The target is an HK97-gp10 family phage tail protein from an unclassified Nostoc.

Target sequence: MFNYTIKASGPLFEGKVTTKKIIEAALKETADFAKNTVKNVTPVKSGALKSGWLTTVNRKSVTLSNSVIYAPYVEKKVQMVNRSLPVINENLQQNIAKGINKLK

Starting antibody Fv, numbered sequentially along each chain: VH: QVELVQSGAEVKKPGESLKISCKGSGYTSGYDYIGWVRQAPGKGLEWMGEIYLDDSSTEYSPSFQGQVTISADKSISTAYLQWSSLKASDTAMYYCARLELEFPAFDYWGQGTLVTVSS VL: DIALTQPASVSGSPGQSITISCTGTSSDVGRYYGVSWYQQHPGKAPKLMIYEVDKRDSGVSNRFSGSKSGNTASLTISGLQAEDEADYYCSSLAGSNSIIVFGGGTKLTVL

In silico complex, binder last:
């Protein structure tokens, strides 16, 4: 079982209900983007590994998971998640910014 | 079509150095891992280790760590297996093989390089 | 340190089905993460036949099939032919998915 967690954290996220809702919505949108981004860089022979990607959204985080038993080995070699992190983090920042703009 | 072509057979004496090669072509994935597999005469297959051609990162079998050096030259799509001082027990067939990246298996094999070490 | 056990030899007559087993021996290797099967004729390089337990590689006859039960993977060859006479090796990941292990090999004789 492979898991990787992307956390939204920092001083701006303390104590505000509006900020918490913005972060949760941003994480949900980021989850779909992250899943598709990782799938697009996943090697394919049978397709089992590519089909095995799932996301779980929590209040402050998104977790990418893959139930294919050899997924950790492929990640060590191909870095499907590690290569995707810069664009996924950028997408999260964009989604937070969109949510902040909607308050205006 | 992926193809792996190995350097020719070698006859050596104990104590000599040796570097054998495995040149690949037809790669389509962009992630080219080459493994080395030993087969002593009349014996089975033994995984020795593997290398990522792009950045030369390596993994060695515990049985072969420190016994050989695996290296690569990305510019010519070539992996190498090297001994600093050969022993008679190094007499074997040596295969290179490409590691399939979705599923860890060797889907393409070189023709083998026979190394004979005798006094 | 070897985690995959195969019988040393197996034999069959033309037209029969035969099965070659590959058994894991420990809990740190006992889960067969994508067992693969290789065929090797004398003097030739190995050839990938089956990957991920039961998937045939491109161009491999459907007479070859793979399966798994518990800690044992099996390669089955139906309609046995003289050309199937070869050595057969199973392979899997071991050691926290960082090393590759081959079984000891099985010599198939077609009588």
């Amino acid at each position: 079982m492979f898991n990787y967690t992307i956390k939204a954290s920092g001083p701006l996220f303390e104590g505000k209900v509006t900020t918490k809702k913005i972060i949760e919505a941003a994480l949900k949108e980021t989850a779909d983007f992250a899943k598709n981004t990782v799938k697009n860089v996943t090697p394919v022979k049978s397709g089992a590994l590519k089909s095995g990607w799932l996301t779980t959204v929590n209040r402050k985080s998104v977790t990418l998971s893959n139930s294919v038993i050899y997924a950790p080995y492929v990640e060590k070699k191909v870095q499907m998640v590690n290569r995707s992190l810069p664009v996924i983090n950028e997408n999260l920042q964009q989604n937070i910014a969109k949510g902040i703009n909607k308050l205006k | 079509q992926v193809e792996l072509v190995q350097s020719g057979a070698e006859v050596k004496k104990p104590g000599e150095s040796l570097k054998i090669s495995c040149k690949g072509s037809g790669y389509t994935s962009g992630y080219d891992y080459i493994g080395w597999v030993r087969q002593a005469p009349g014996k089975g297959l033994e995984w020795m280790g593997e290398i990522y051609l792009d950045d030369s990162s390596t993994e060695y079998s515990p049985s072969f760590q420190g016994q050989v050096t695996i290296s690569a030259d990305k510019s010519i799509s070539t992996a190498y297996l090297q001994w600093s001082s050969l022993k008679a027990s190094d007499t074997a067939m040596y295969y290179c093989a490409r590691l399939e990246l979705e599923f860890p298996a060797f889907d393409y094999w070189g023709q083998g390089t026979l190394v004979t070490v005798s006094s | 340190d070897i985690a995959l056990t195969q019988p040393a030899s197996v034999s069959g007559s033309p037209g029969q089905s035969i099965t070659i087993s590959c058994t894991g021996t420990s809990s740190d290797v006992g889960r067969y993460y994508g067992v693969s099967w290789y065929q090797q004729h004398p003097g030739k390089a190995p050839k990938l036949m089956i990957y991920e337990v039961d998937k045939r590689d491109s161009g491999v006859s459907n007479r070859f099939s793979g399966s798994k039960s518990g800690n044992t993977a099996s390669l089955t060859i139906s309609g046995l032919q003289a050309e199937d006479e070869a050595d057969y090796y199973c392979s899997s990941l071991a050691g926290s998915n960082s090393i590759i292990v081959f079984g000891g090999g099985t010599k198939l004789t077609v009588l």

Every structure and binding outcome described here is a computational prediction rather than a measurement.

## Candidate 1

VH Glu102 hydrogen-bonds to the target's backbone from Lys45 to Leu49, and VH Pro104 rests against target Tyr70 and Tyr73. What does VH Glu102Asn + VH Pro104Gly do?

Result: Predicted affinity decreases, and the starting design remains the incumbent. No reliable binding geometry emerges; the lost charge or a floppier loop could be responsible.

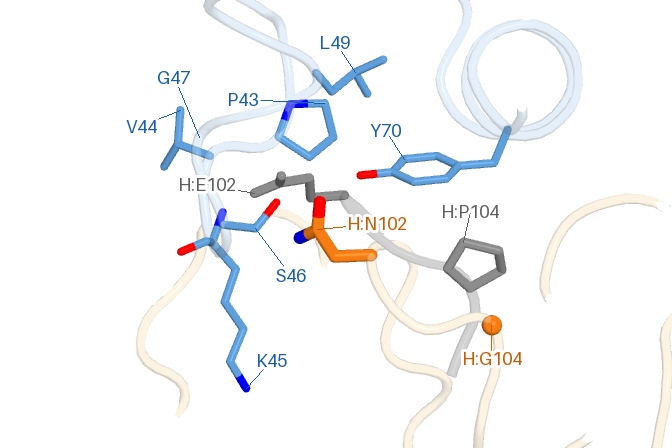
VH Glu102Asn + VH Pro104Gly near target Lys45 and Tyr70, with old side chains gray, new ones orange and target residues blue. In every panel, a dashed line is a polar contact in that particular model; the text goes by what most predictions agree on, which may be fewer bonds.

## Candidate 2

VH Glu102 holds the target's Lys45 loop, while VL Ser98 only grazes target Tyr73 and Lys76. How does VH Glu102Asp + VL Ser98Tyr fare?

Result: The modelled interface improves greatly, making this the incumbent. Aspartate keeps the backbone hydrogen bonds and adds a bond to target Tyr70, while the new tyrosine lies against target Tyr73. A shorter acid may fit the loop better, and aromatic packing may also contribute.

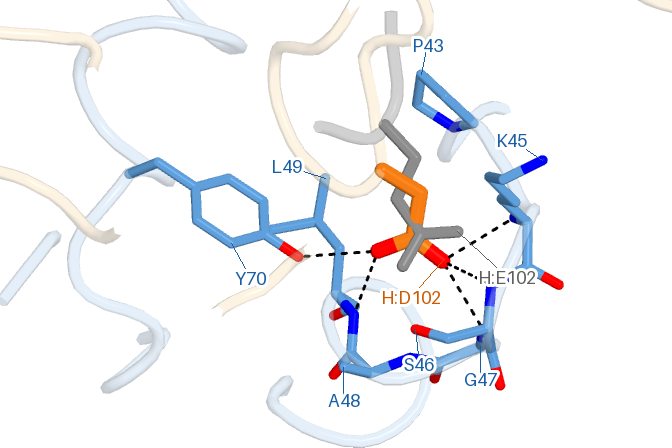
VH Glu102Asp beside target Lys45 to Leu49 and Tyr70.

## Candidate 3

VH Glu50 forms a salt bridge with target Lys77, and VL Lys55 touches target Ser46. What follows from VH Glu50Met + VL Lys55Gly?

Result: The calculation strongly disfavors the pair and cannot place the antibody with confidence. Methionine's inability to form the salt bridge is one plausible cause.

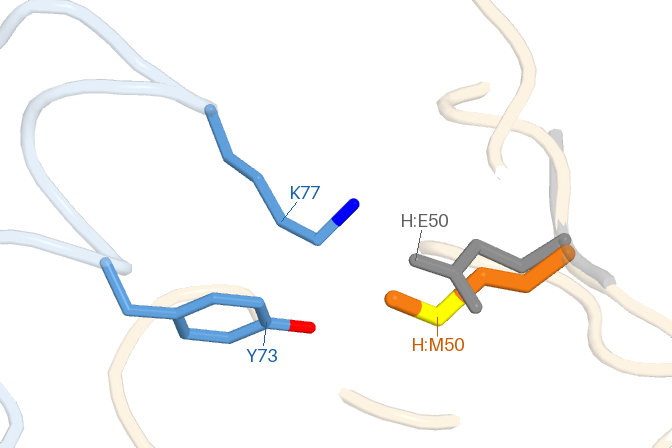
VH Glu50Met overlaid on the incumbent's pose, near target Tyr73 and Lys77.

## Candidate 4

VH Ser57 has no lasting target contact, whereas framework residue VL Tyr51 leans on target Lys45 and Ser46. Does VH Ser57Lys + VL Tyr51Val help or hurt?

Result: Predicted affinity increases, and both replacements are kept. Valine gives up the tyrosine's contacts, and lysine merely brushes target Gln79. VL Tyr98 now reaches target Pro72, but the contacts do not clearly explain the gain.

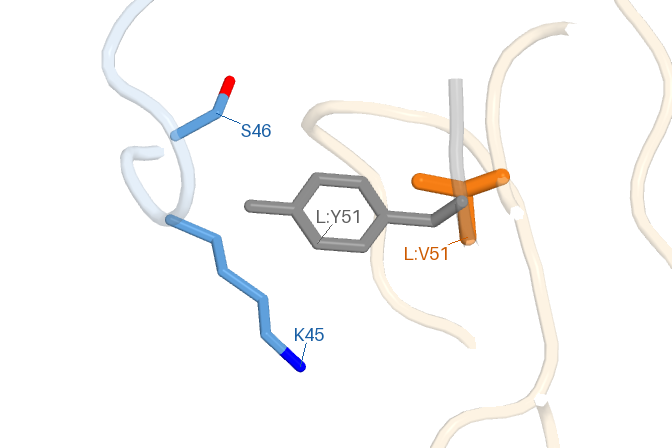
VL Tyr51Val with target Lys45 and Ser46.

## Candidate 5

VH Tyr31 hydrogen-bonds to the backbone of target Val41, and VL Tyr98 covers target Pro72 and Tyr73. What happens with VH Tyr31Phe + VL Tyr98Asn?

Result: This candidate is expected to be a weaker binder. Phenylalanine still packs against the target but lacks the bonding hydroxyl, and asparagine scarcely reaches the surface. Either loss could matter.

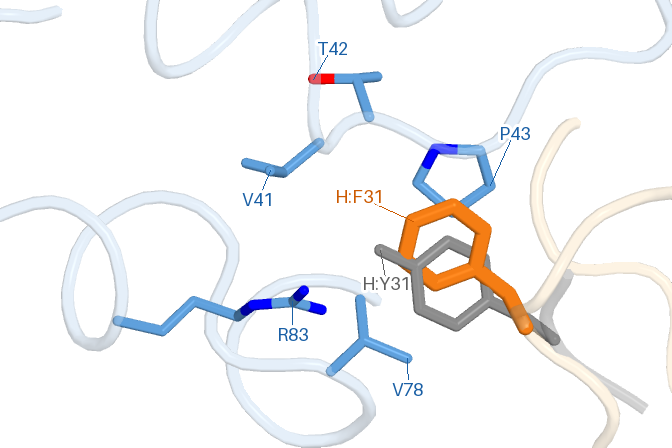
VH Tyr31Phe among target Val41, Pro43 and Val78.

## Candidate 6

VH Asp102 bonds to the backbone of the target's Lys45 loop, and VL Leu93 contacts target Tyr73. How does VH Asp102Asn + VL Leu93Tyr compare?

Result: Predicted affinity decreases sharply, with no dependable pose. Asparagine is about the size of aspartate, so the loop may need the charge, although the larger tyrosine could also crowd the interface.

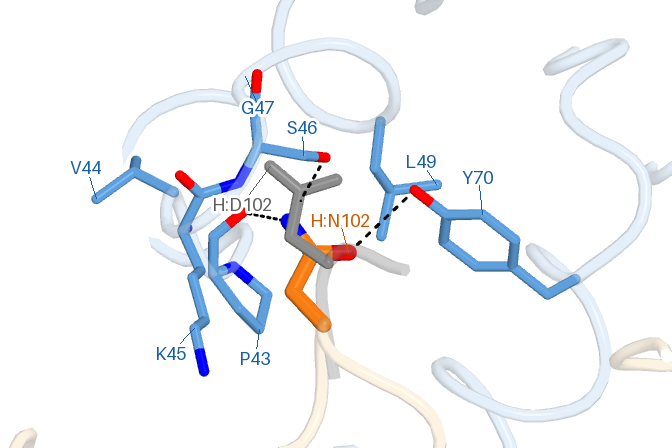
VH Asp102Asn near target Lys45, Ser46 and Gly47.

## Candidate 7

VH Asp32 makes no consistent target contact, and VH Phe103 sits against target Tyr70. What is the effect of VH Asp32Gln + VH Phe103Pro?

Result: The predicted effect is positive, giving a new incumbent. Glutamine stays out of contact, proline still meets target Tyr70, and VH Asp102 gains a main-chain hydrogen bond with target Ser46. Proline may stiffen CDR-H3 in a useful shape, though its contribution is not isolated.

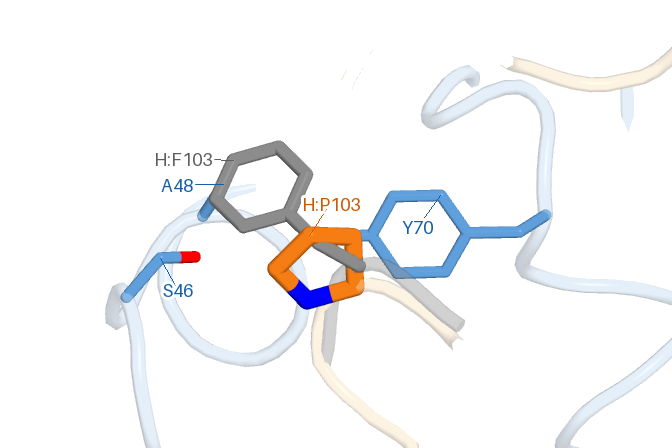
VH Phe103Pro with target Ser46, Ala48 and Tyr70.

## Candidate 8

The backbone of VL Asn97 bonds to target Lys76, and VL Tyr98 lies on target Pro72 and Tyr73. Where does VL Asn97Met + VL Tyr98Glu lead?

Result: Predicted affinity is essentially unchanged, so the incumbent stays. Methionine loses contact, while glutamate forms a salt bridge with target Lys76 that may offset the lost interactions.

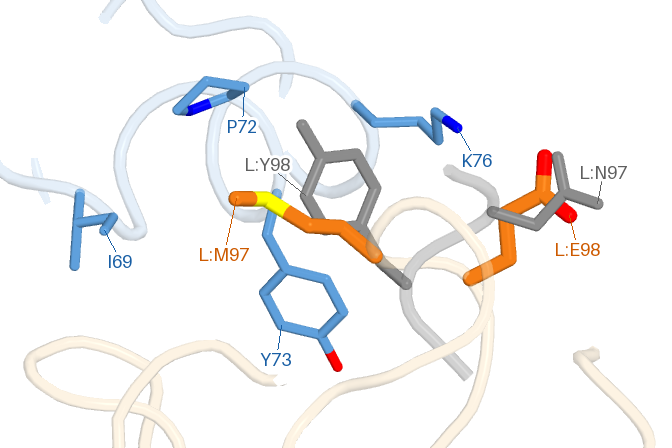
VL Asn97Met + VL Tyr98Glu near target Pro72, Tyr73 and Lys76.

## Candidate 9

VH Tyr33 bonds to the backbone of target Lys77, and VH Asp102 to that of the target's Lys45 loop. What comes of VH Tyr33Asn + VH Asp102Leu?

Result: The modelled interface deteriorates severely, and the pose shifts. Asparagine hardly reaches target Lys77. Leucine touches target Pro43, Lys45 and Tyr70, but such packing probably cannot replace the missing hydrogen bonds.

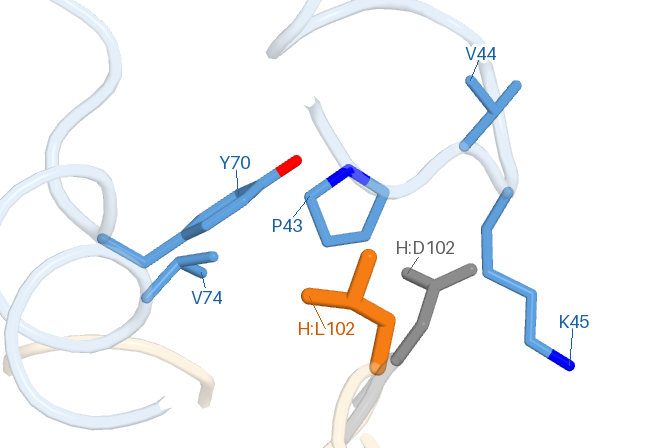
VH Asp102Leu near target Pro43, Lys45 and Tyr70, with the incumbent overlaid on the candidate's pose.

## Candidate 10

VH Pro103 touches target Tyr70, and VL Tyr98 spans target Pro72 and Tyr73. Which way does VH Pro103Trp + VL Tyr98Leu move the prediction?

Result: The predicted effect is strongly negative. Tryptophan adds contact with target Ser46, but VH Asp102 loses its backbone-to-backbone bond there, and leucine retains only target Tyr73. Disturbing the aspartate may outweigh the added packing.

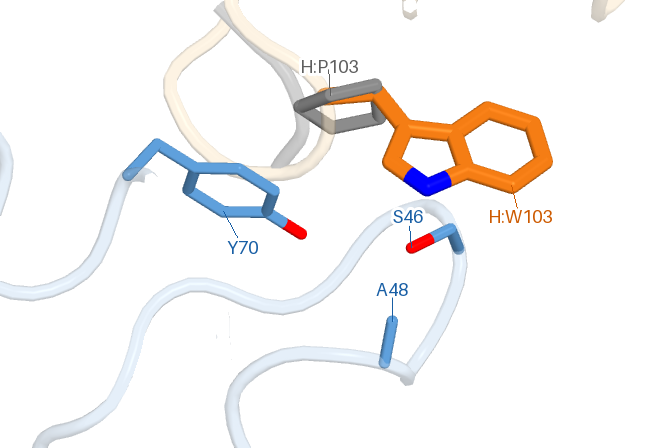
VH Pro103Trp beside target Ser46 and Tyr70.

## Candidate 11

VH Glu50 pairs with target Lys77, while VH Asp102 grips the target's Lys45 loop. How is VH Glu50Asp + VH Asp102Tyr judged?

Result: A much weaker binder is expected. The shortened acid keeps its salt bridge, but tyrosine lies against the loop without hydrogen-bonding to it, which seems the likelier cause.

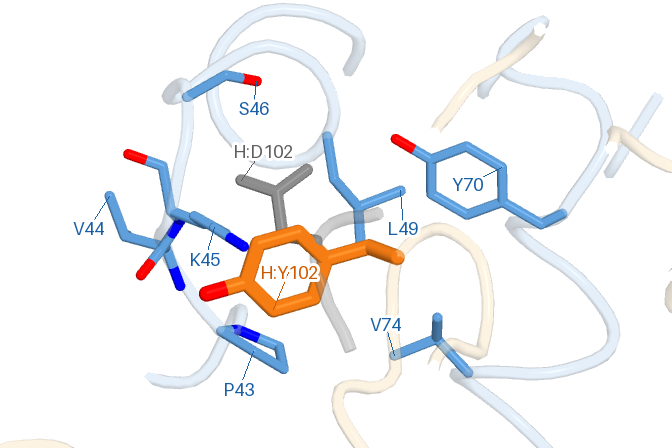
VH Asp102Tyr among target Pro43, Val44, Lys45 and Tyr70.

## Candidate 12

VH Glu50 balances the charge of target Lys77, and VH Pro104 meets target Tyr70 and Tyr73. What about VH Glu50Ala + VH Pro104Leu?

Result: The pair is heavily disfavored by the calculation. Alanine loses the salt bridge, while leucine still touches both tyrosines. The missing charge, an altered loop shape or both may be responsible.

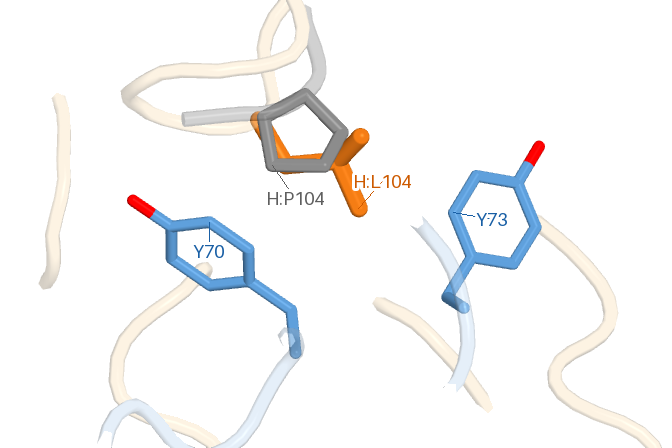
VH Pro104Leu with target Tyr70 and Tyr73.

## Candidate 13

VH Leu99 skims target Tyr73 and Lys77, and VH Pro103 contacts target Tyr70. What does VH Leu99Ser + VH Pro103Ala bring?

Result: Predicted affinity decreases steeply, and the antibody's placement becomes uncertain. The old residues may support the shape of CDR-H3 more than their modest contacts suggest.

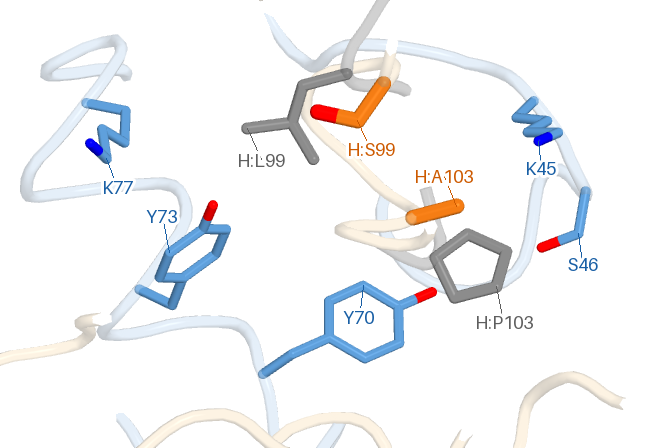
VH Leu99Ser + VH Pro103Ala near target Tyr70, Tyr73 and Lys77.

## Candidate 14

VH Tyr31 hydrogen-bonds to target Val41 and Arg83, and VH Leu101 presses on target Pro43 and Lys77. How does VH Tyr31Lys + VH Leu101Ile perform?

Result: The modelled interface deteriorates. Isoleucine additionally reaches target Tyr73 and Val74, but lysine finds no stable partner and VH Tyr33 loses its bond to target Lys77. The extra packing apparently fails to compensate.

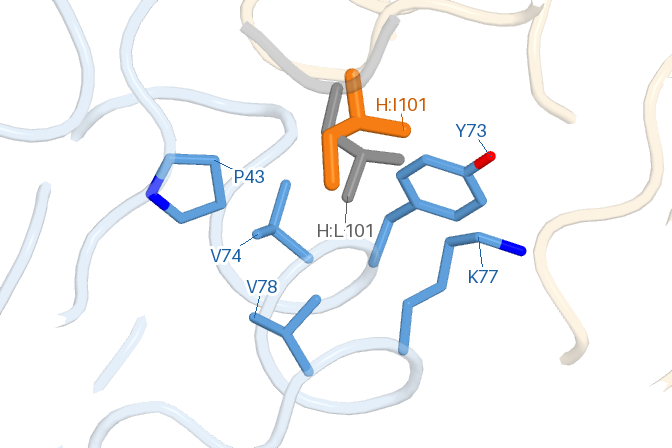
VH Leu101Ile among target Pro43, Tyr73, Val74 and Lys77.

## Candidate 15

VH Tyr31 bonds to target Val41 and Arg83, while VL Tyr33 rests on target Ile69. What changes with VH Tyr31Phe + VL Tyr33Arg?

Result: The predicted effect is negative. Both new side chains maintain packing, but phenylalanine cannot make the hydrogen bonds. This again suggests the hydroxyl matters, though arginine may also suit the nonpolar isoleucine poorly.

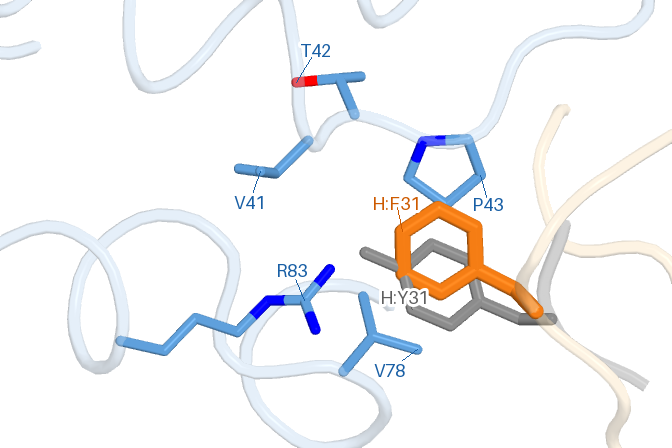
VH Tyr31Phe beside target Val41, Val78 and Arg83.

## Candidate 16

VH Pro103 adjoins target Tyr70, and VL Tyr98 contacts target Pro72 and Tyr73. How does VH Pro103Tyr + VL Tyr98Thr turn out?

Result: The calculation disfavors it. Tyrosine touches target Ser46 and Tyr70, and threonine meets target Lys76. As in candidate 10, VH Asp102 loses a main-chain bond, hinting that proline helps position its neighbor.

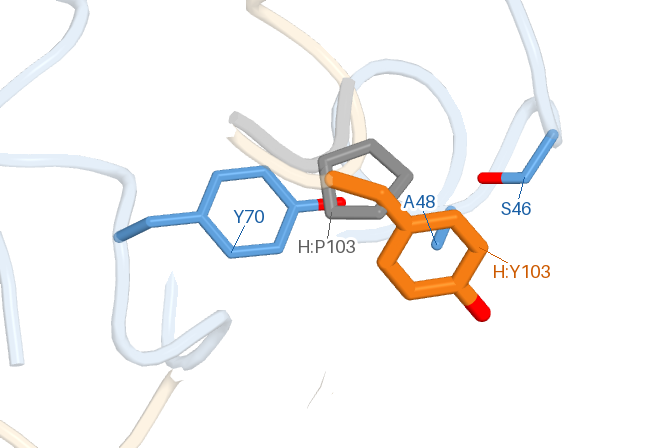
VH Pro103Tyr with target Ser46, Ala48 and Tyr70.

## What the target wants

Candidate 7 is the best design overall and is expected to be a much stronger binder than the start. It carries VH Asp32Gln + Ser57Lys + Glu102Asp + Phe103Pro and VL Tyr51Val + Ser98Tyr.

Final sequence: VH: QVELVQSGAEVKKPGESLKISCKGSGYTSGYQYIGWVRQAPGKGLEWMGEIYLDDSKTEYSPSFQGQVTISADKSISTAYLQWSSLKASDTAMYYCARLELDPPAFDYWGQGTLVTVSS VL: DIALTQPASVSGSPGQSITISCTGTSSDVGRYYGVSWYQQHPGKAPKLMIVEVDKRDSGVSNRFSGSKSGNTASLTISGLQAEDEADYYCSSLAGSNYIIVFGGGTKLTVL

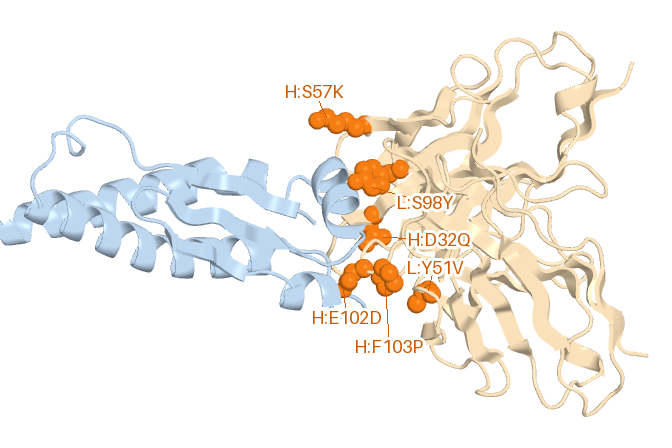
The final complex, with the target pale blue, the binder pale orange and side chains that differ from the start as orange spheres.

Because replacements come in pairs, preferences at single positions are inferences. Most consistently, the predictions favor a short acid at VH 102 to accept hydrogen bonds from the target's Lys45 loop, followed by prolines at VH 103 and 104 against target Tyr70 and Tyr73. They also favor tyrosines at VH 31 and 33, which combine packing with bonds to the target's backbone, and an acid at VH 50 facing target Lys77. At VL 98, tyrosine suits target Pro72 and Tyr73, while glutamate paired with target Lys76 appears comparable.

The predictions disfavor candidates that neutralize VH 50 or 102, replace the CDR-H3 prolines, or give up the VH tyrosines' hydrogen bonds, even when new packing appears in return.